# Nanobody variants against the uS4 RNA-binding domain

A methionine at the end of a target helix, approached by all three nanobody CDRs, marks this site. The target is the S4 RNA-binding domain of small ribosomal subunit protein uS4 from Campylobacter jejuni subsp. doylei. All structures and binding outcomes here are computed, not measured.

Target sequence: QRLDNVVYRMGFATTRRFARQLVTHGHVLVNGKRVDIPSFRVEAGAKIEIIEKSKNNPQITRAIEL

Starting nanobody: QVQLVESGGGVVQPGRSLRLSCAASGFTFIDSFMGWYRQAPGKQRELVASILIRVSITYYADSVKGRFTISRDNSKNTMYLQMNSLKPEDTAVYYCAKSPRGAGYRRPDVWGQGTQVTVSS

This is the structural model for those sequences.
Amino acid sequence: QRLDNVVYRMGFATTRRFARQLVTHGHVLVNGKRVDIPSFRVEAGAKIEIIEKSKNNPQITRAIEL
Amino acid sequence: QVQLVESGGGVVQPGRSLRLSCAASGFTFIDSFMGWYRQAPGKQRELVASILIRVSITYYADSVKGRFTISRDNSKNTMYLQMNSLKPEDTAVYYCAKSPRGAGYRRPDVWGQGTQVTVSS
Repeated sequence: QRLDNVVYRMGFATTRRFARQLVTHGHVLVNGKRVDIPSFRVEAGAKIEIIEKSKNNPQITRAIEL
Repeated sequence: QVQLVESGGGVVQPGRSLRLSCAASGFTFIDSFMGWYRQAPGKQRELVASILIRVSITYYADSVKGRFTISRDNSKNTMYLQMNSLKPEDTAVYYCAKSPRGAGYRRPDVWGQGTQVTVSS
């Protein structure tokens, strides 16, 4: 429900601390809009995206590729 | 016992649609994080789309955004992938999978057998 927990649970970050960092640094889109508030309540049915430059981060790239 | 069974694959022409189904049993479906993955010959398995089942919060790989839709029917314990505007590059074996709590798409613990999707003219 919290955006940082959603980011962590969906596997974009290997730790909760990194998930929070992704959110606060503006790397996460909710329904196409950037949201940088970790406590943002993600509504049911929302679509999550990670901004392209965040995908070049080795920690994120490794997590995505498993 | 935990089981995932995919169906709906086939051979279609570019621009056509297919709908994949993943029937789940043996675990609490609504509390699950699940996804669709695909593997083309000679390539690594890649995430296509994922969903937090209870709340239908979704993610899509860039290559399928706007063309593929992940969904589920909680009454049937079934996850779906609607694949529209199919391209030859979508040719792969498609797998459904579930992940343990907290593991996300990176660490599925149960995989289906896979269903072949072939897009060719």

Numbering is sequential along each chain, not by an antibody scheme. Besides touching that methionine, Met10, the binder's CDR2 pairs with the backbone of target Gly45, Ala46 and Ile48. Each mutant is built on and compared with the reference, the best design so far.

## 1. Position 106

Tyrosine in place of CDR3's Arg106 is predicted to be harmless. Arginine contacts target Gly11, Thr14, Ala63 and Leu66 and hydrogen-bonds to the Ala13 backbone. Tyrosine keeps only Leu66, which binder Pro108 now also touches, perhaps compensating. Arginine stays.

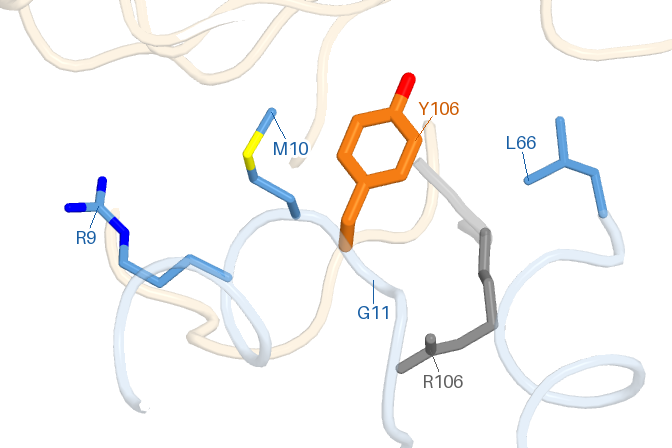
Tyrosine (orange) in place of Arg106 (gray, overlaid), with target Arg9, Met10, Gly11 and Leu66 in blue. These views use one predicted model apiece and draw its polar contacts as dashes; the text follows the consensus of the predictions, so the two can differ.

## 2. Position 57

Leucine in place of CDR2's Ile57 is expected to reduce affinity sharply. Isoleucine nestles against hydrophobic target Val6, Val42 and Ile48, whereas the mutant cannot be placed reliably. Both are the same size, so branching probably matters.

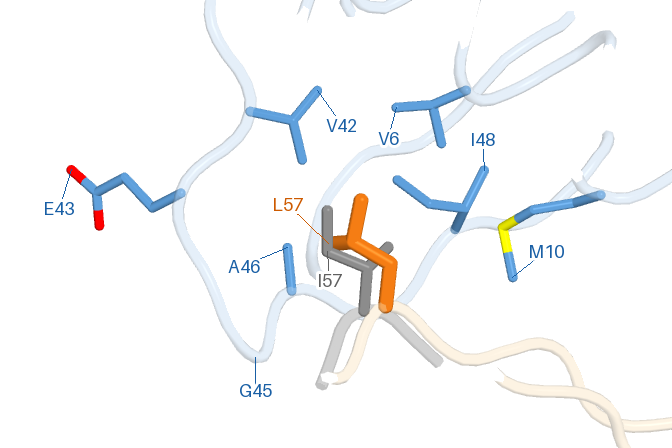
Leucine in place of Ile57, with target Val6, Val42 and Ile48.

## 3. Position 106

Methionine in place of binder Arg106 is predicted to be harmful. Methionine cannot donate arginine's hydrogen bond to target Ala13, but tyrosine loses that bond harmlessly. With the mutant's pose uncertain, the cause remains open.

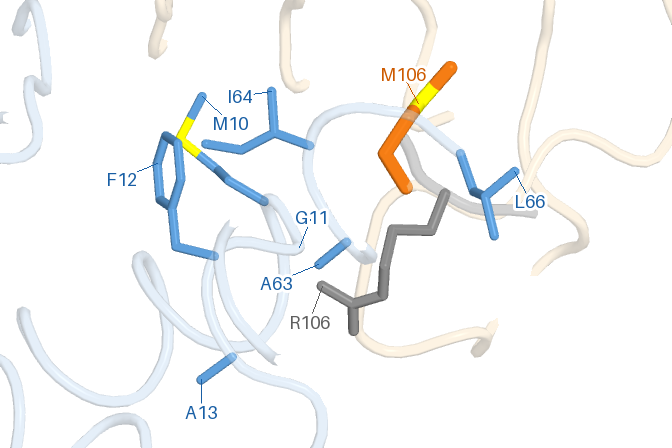
Methionine in place of Arg106, with target Gly11, Ala13 and Leu66.

## 4. Position 52

With phenylalanine in place of CDR2's Leu52, affinity is expected to fall. The ring keeps leucine's contact with target Met10 and adds Val6 and Arg9. Those contacts do not explain the loss, though crowding might.

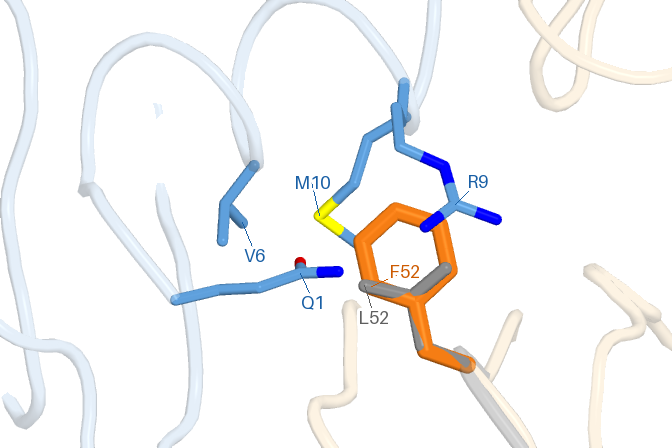
Phenylalanine in place of Leu52, with target Val6, Arg9 and Met10.

## 5. Position 103

Glycine in place of CDR3's Ala103 is expected to enhance affinity. Both merely graze target Arg9, but binder Gly104 gains a backbone hydrogen bond with target Tyr8. Binder Tyr37 and Tyr105 also reach target Leu66 and Thr14, respectively. Glycine's flexibility may let the loop settle. This mutant becomes the reference.

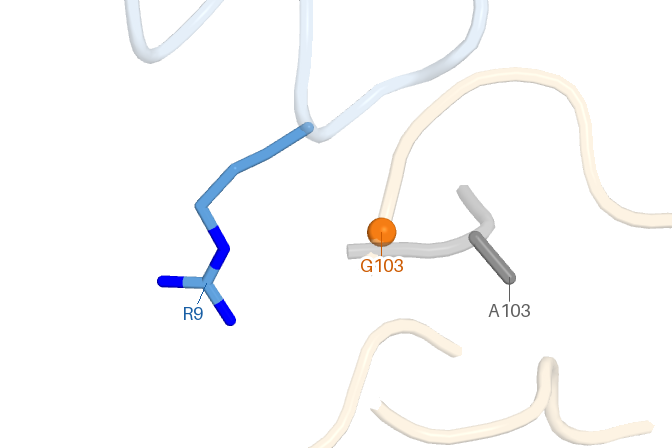
Glycine in place of Ala103, with target Arg9.

## 6. Position 33

Tryptophan in place of CDR1's Phe33 is predicted to be very harmful. The larger ring extends from target Met10 to Val6 and Arg9, while CDR3 loses its bond with target Tyr8 and a contact with Leu66. The bulk may displace that loop.

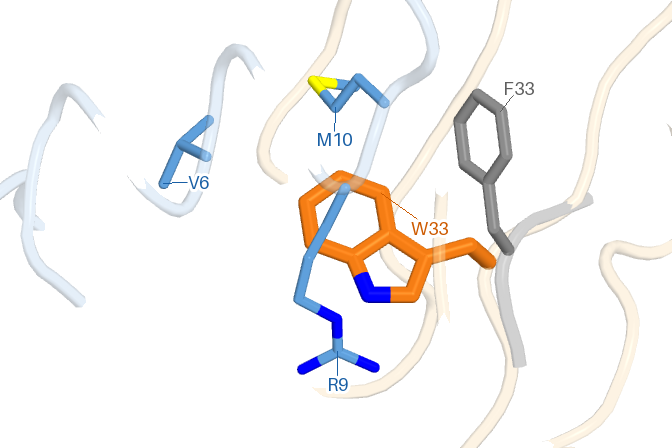
Tryptophan in place of Phe33, with target Val6, Arg9 and Met10.

## 7. Position 108

Tryptophan in place of CDR3's Pro108 leaves predicted affinity about level. Proline rests against target Leu66, which tryptophan only brushes. Binder Tyr37 also leaves Leu66 and the bond with target Tyr8 disappears, suggesting these contacts are dispensable. Proline stays.

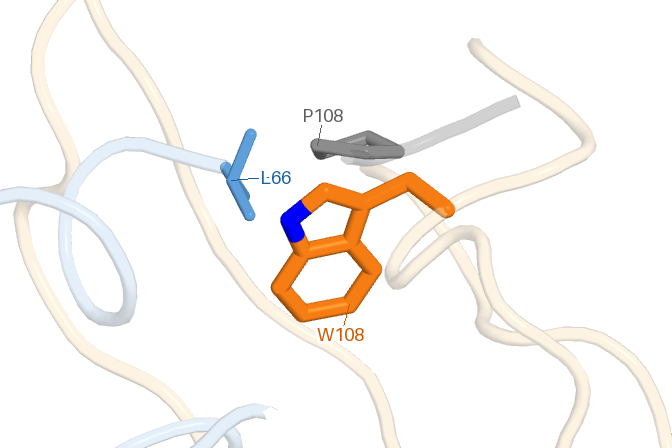
Tryptophan in place of Pro108, with target Leu66.

## 8. Positions 103 and 105

Alanine in place of Gly103 and leucine in place of Tyr105, both in CDR3, are expected to reduce affinity greatly. Tyrosine lies against target Thr14 and Ala63, whereas leucine only skims Arg9 and alanine finds no lasting contact. Undoing the glycine probably contributes, but leucine's share is not isolated.

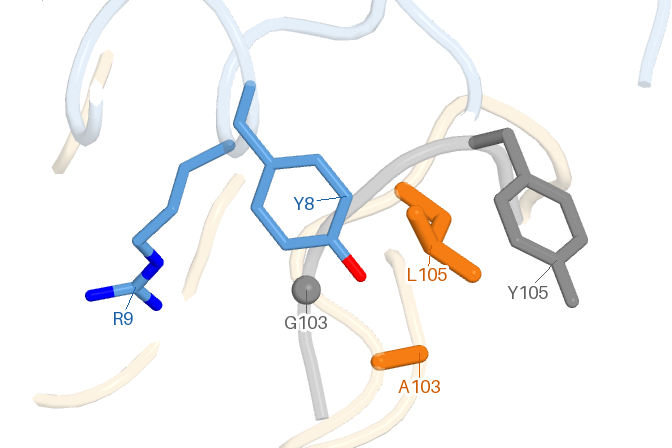
Alanine in place of Gly103 and leucine in place of Tyr105, overlaid, with target Tyr8 and Arg9.

## 9. Positions 50 and 100

Together, tyrosine in place of CDR2's Ser50 and valine in place of CDR3's Pro100 are predicted to be helpful. Serine hardly reaches target Met10, while tyrosine packs against it, a commonly favorable aromatic-methionine pairing. Binder Tyr105 also gains a backbone bond with Met10. Neither residue at 100 contacts the target steadily, but valine could reshape the loop, so credit cannot be divided. Both substitutions enter the reference.

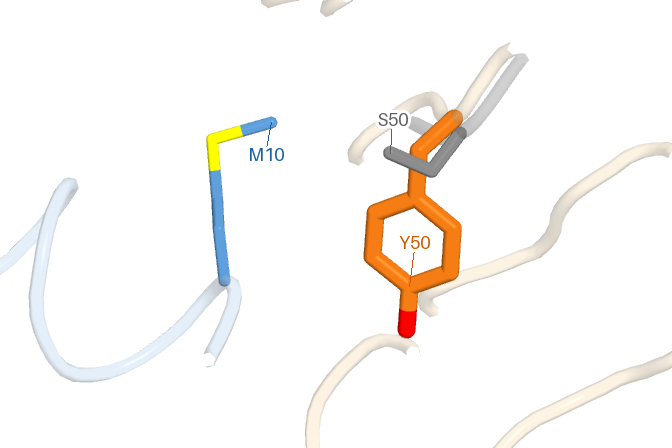
Tyrosine in place of Ser50, with target Met10.

## 10. Position 55

Glutamate in place of CDR2's Val55 is expected to enhance affinity. The backbone bond with target Gly45 persists, while packing against Ala44 is lost. In CDR3, Arg106 gains a backbone bond and Arg107 a salt bridge with target Glu65, so the benefit may be indirect. Glu55 is carried forward.

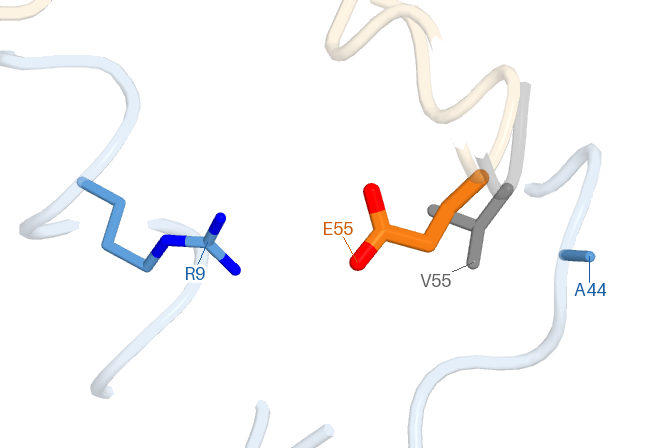
Glutamate in place of Val55, with target Arg9 and Ala44.

## 11. Position 50

For glutamate in place of binder Tyr50, the prediction is a steep drop in affinity. Glutamate still touches target Met10, but burying a charge against this nonpolar side chain is probably costly. Binder Tyr105 also loses its bond with Met10.

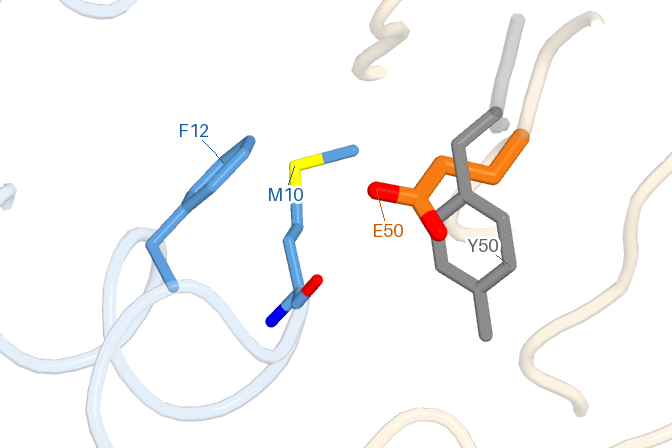
Glutamate in place of Tyr50, with target Met10 and Phe12.

## 12. Position 55

Methionine in place of binder Glu55 is predicted to be neutral. It keeps the bond with target Gly45 and adds packing against Glu43 and Ala44. Negative charge therefore seems unnecessary here, although the reference retains glutamate.

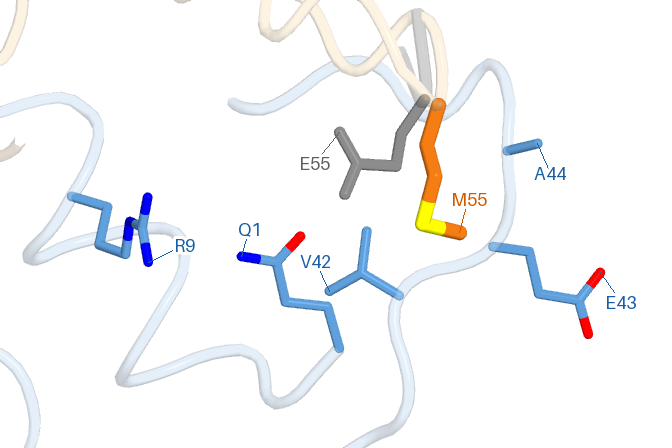
Methionine in place of Glu55, with target Glu43 and Ala44.

## 13. Positions 33 and 106

Combining tyrosine in place of binder Phe33 with glycine in place of Arg106 is predicted to be severely harmful. Tyrosine adds a hydrogen bond to target Arg9. Glycine gives up arginine's bonds to the target backbone at Gly11, Gln59 and Glu65, and its packing against Arg62. That loss is the likelier cause, though this pair alone cannot establish it.

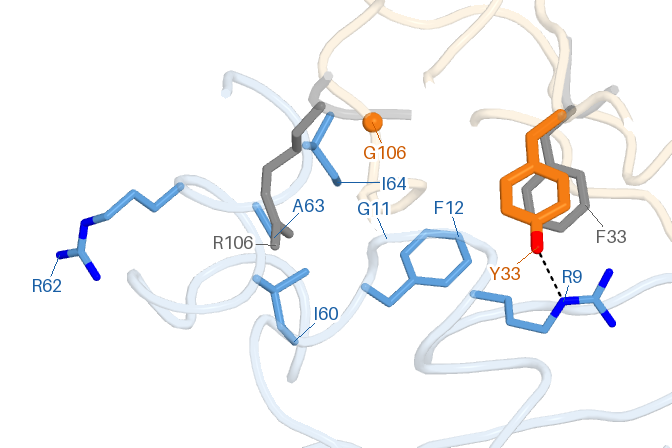
Tyrosine in place of Phe33 and glycine in place of Arg106, with target Arg9, Gly11 and Arg62.

## 14. Position 104

Tyrosine in place of CDR3's Gly104 is expected to reduce affinity drastically. Like glycine, it only grazes target Arg9 through Gly11, while binder Tyr105 and Arg106 lose their bonds with target Met10 and Gly11. The loop may need glycine's small size or backbone freedom.

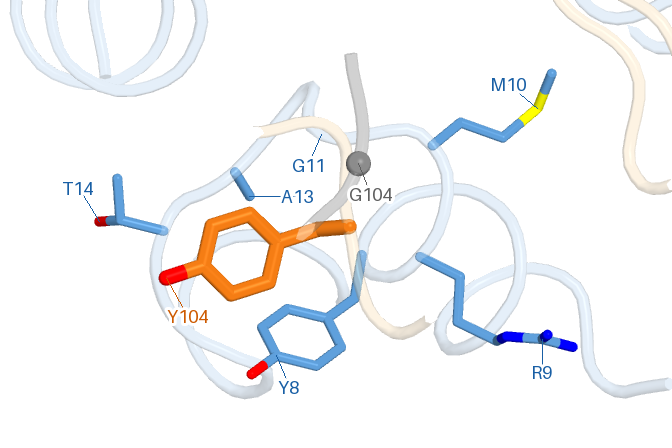
Tyrosine in place of Gly104, with target Tyr8 through Gly11.

## 15. Position 55

With tyrosine in place of binder Glu55, predicted affinity declines. The ring meets target Gln1 and Ala44, and the Gly45 bond survives, but CDR3 loses its hold on target Glu65. A rigid ring here may shift the whole binder.

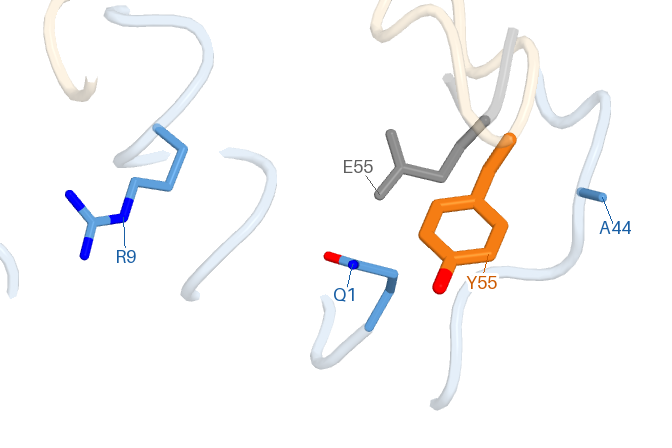
Tyrosine in place of Glu55, with target Gln1 and Ala44.

## 16. Position 59

Histidine in place of CDR2's Tyr59 is predicted to be harmless. It stays against target Phe12 and trades contact with Met10 for a hydrogen bond to the Ile48 backbone, apparently an even exchange. Tyrosine is retained.

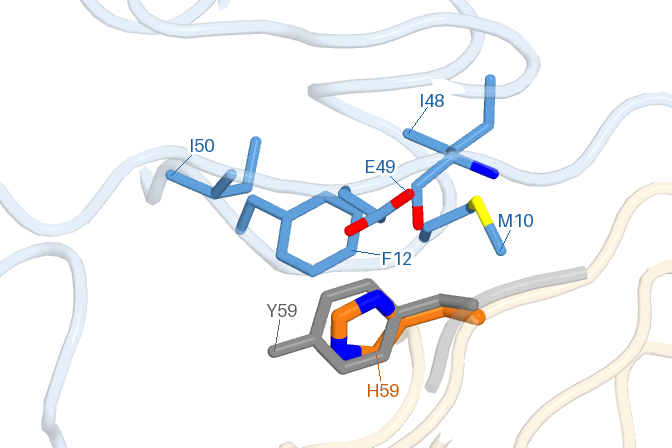
Histidine in place of Tyr59, with target Met10, Phe12 and Ile48.

## 17. Position 105

Valine in place of binder Tyr105 is expected to reduce affinity. It preserves the backbone bond with target Met10 and packing against Gly11 and Phe12, and adds Ala63. However, tyrosine's bond to the target Ile60 backbone vanishes, suggesting that reach and the hydroxyl matter.

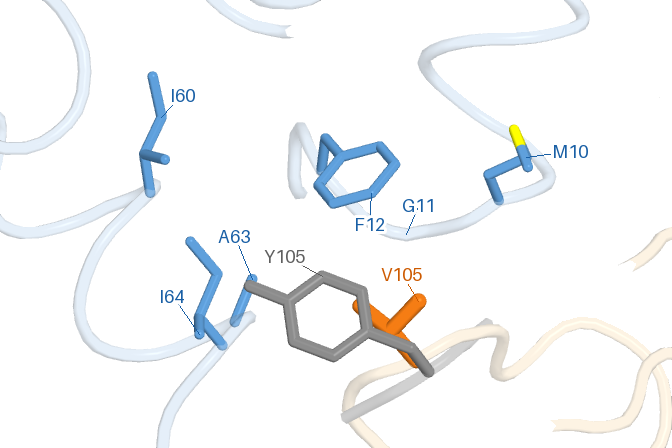
Valine in place of Tyr105, with target Phe12, Ile60 and Ala63.

## 18. Position 33

Alone, tyrosine in place of binder Phe33 is expected to leave affinity essentially unchanged. Either ring lies against target Arg9, and phenylalanine stays. This points to glycine at binder position 106 as the main liability in mutant 13.

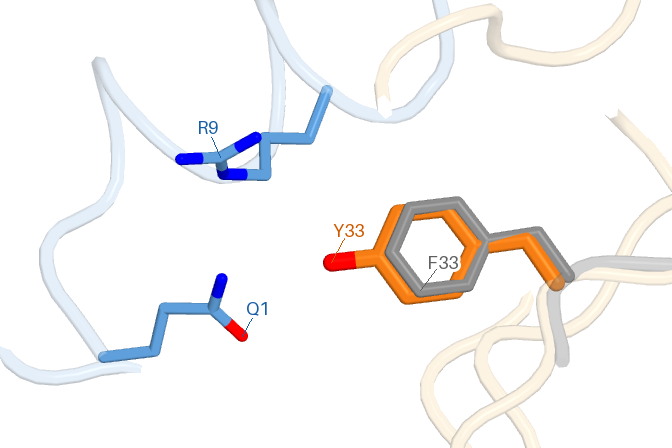
Tyrosine in place of Phe33, with target Gln1 and Arg9.

## What the predictions favor

The best design is mutant 10, which carries Tyr50, Glu55, Val100 and Gly103 and is predicted to bind far better than the start.

Final sequence: QVQLVESGGGVVQPGRSLRLSCAASGFTFIDSFMGWYRQAPGKQRELVAYILIRESITYYADSVKGRFTISRDNSKNTMYLQMNSLKPEDTAVYYCAKSVRGGGYRRPDVWGQGTQVTVSS

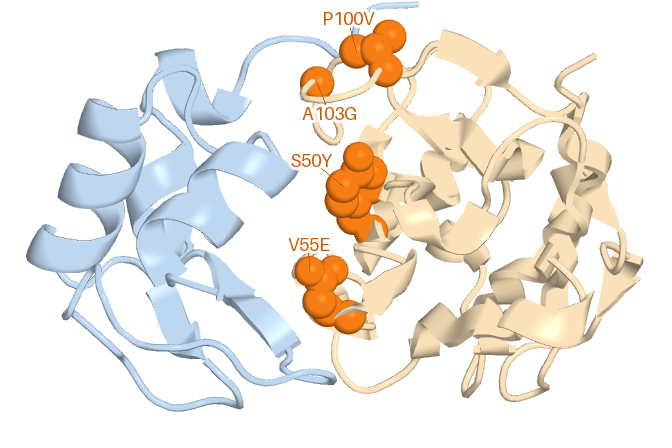
The final complex, with the target pale blue, the binder pale orange and substituted side chains as orange spheres.

The predictions favor a CDR2 that pairs with the target backbone, with isoleucine at 57 against the hydrophobic patch. Around target Arg9, Met10 and Phe12, they favor binder Tyr50 (introduced alongside Val100), Leu52, phenylalanine or tyrosine at 33, and tyrosine or histidine at 59. Binder position 55 does best with flexible, unbranched glutamate or methionine.

In CDR3, they favor glycines at 103 and 104, tyrosine at 105 and arginine at 106, although tyrosine at 106 is tolerated in the starting design.

They disfavor glutamate at binder position 50, bulkier rings at 33, 52 or 55, leucine at 57, tyrosine at 104, a smaller aliphatic residue at 105, and methionine or glycine at 106. Extra contacts alone do not ensure higher predicted affinity at this site.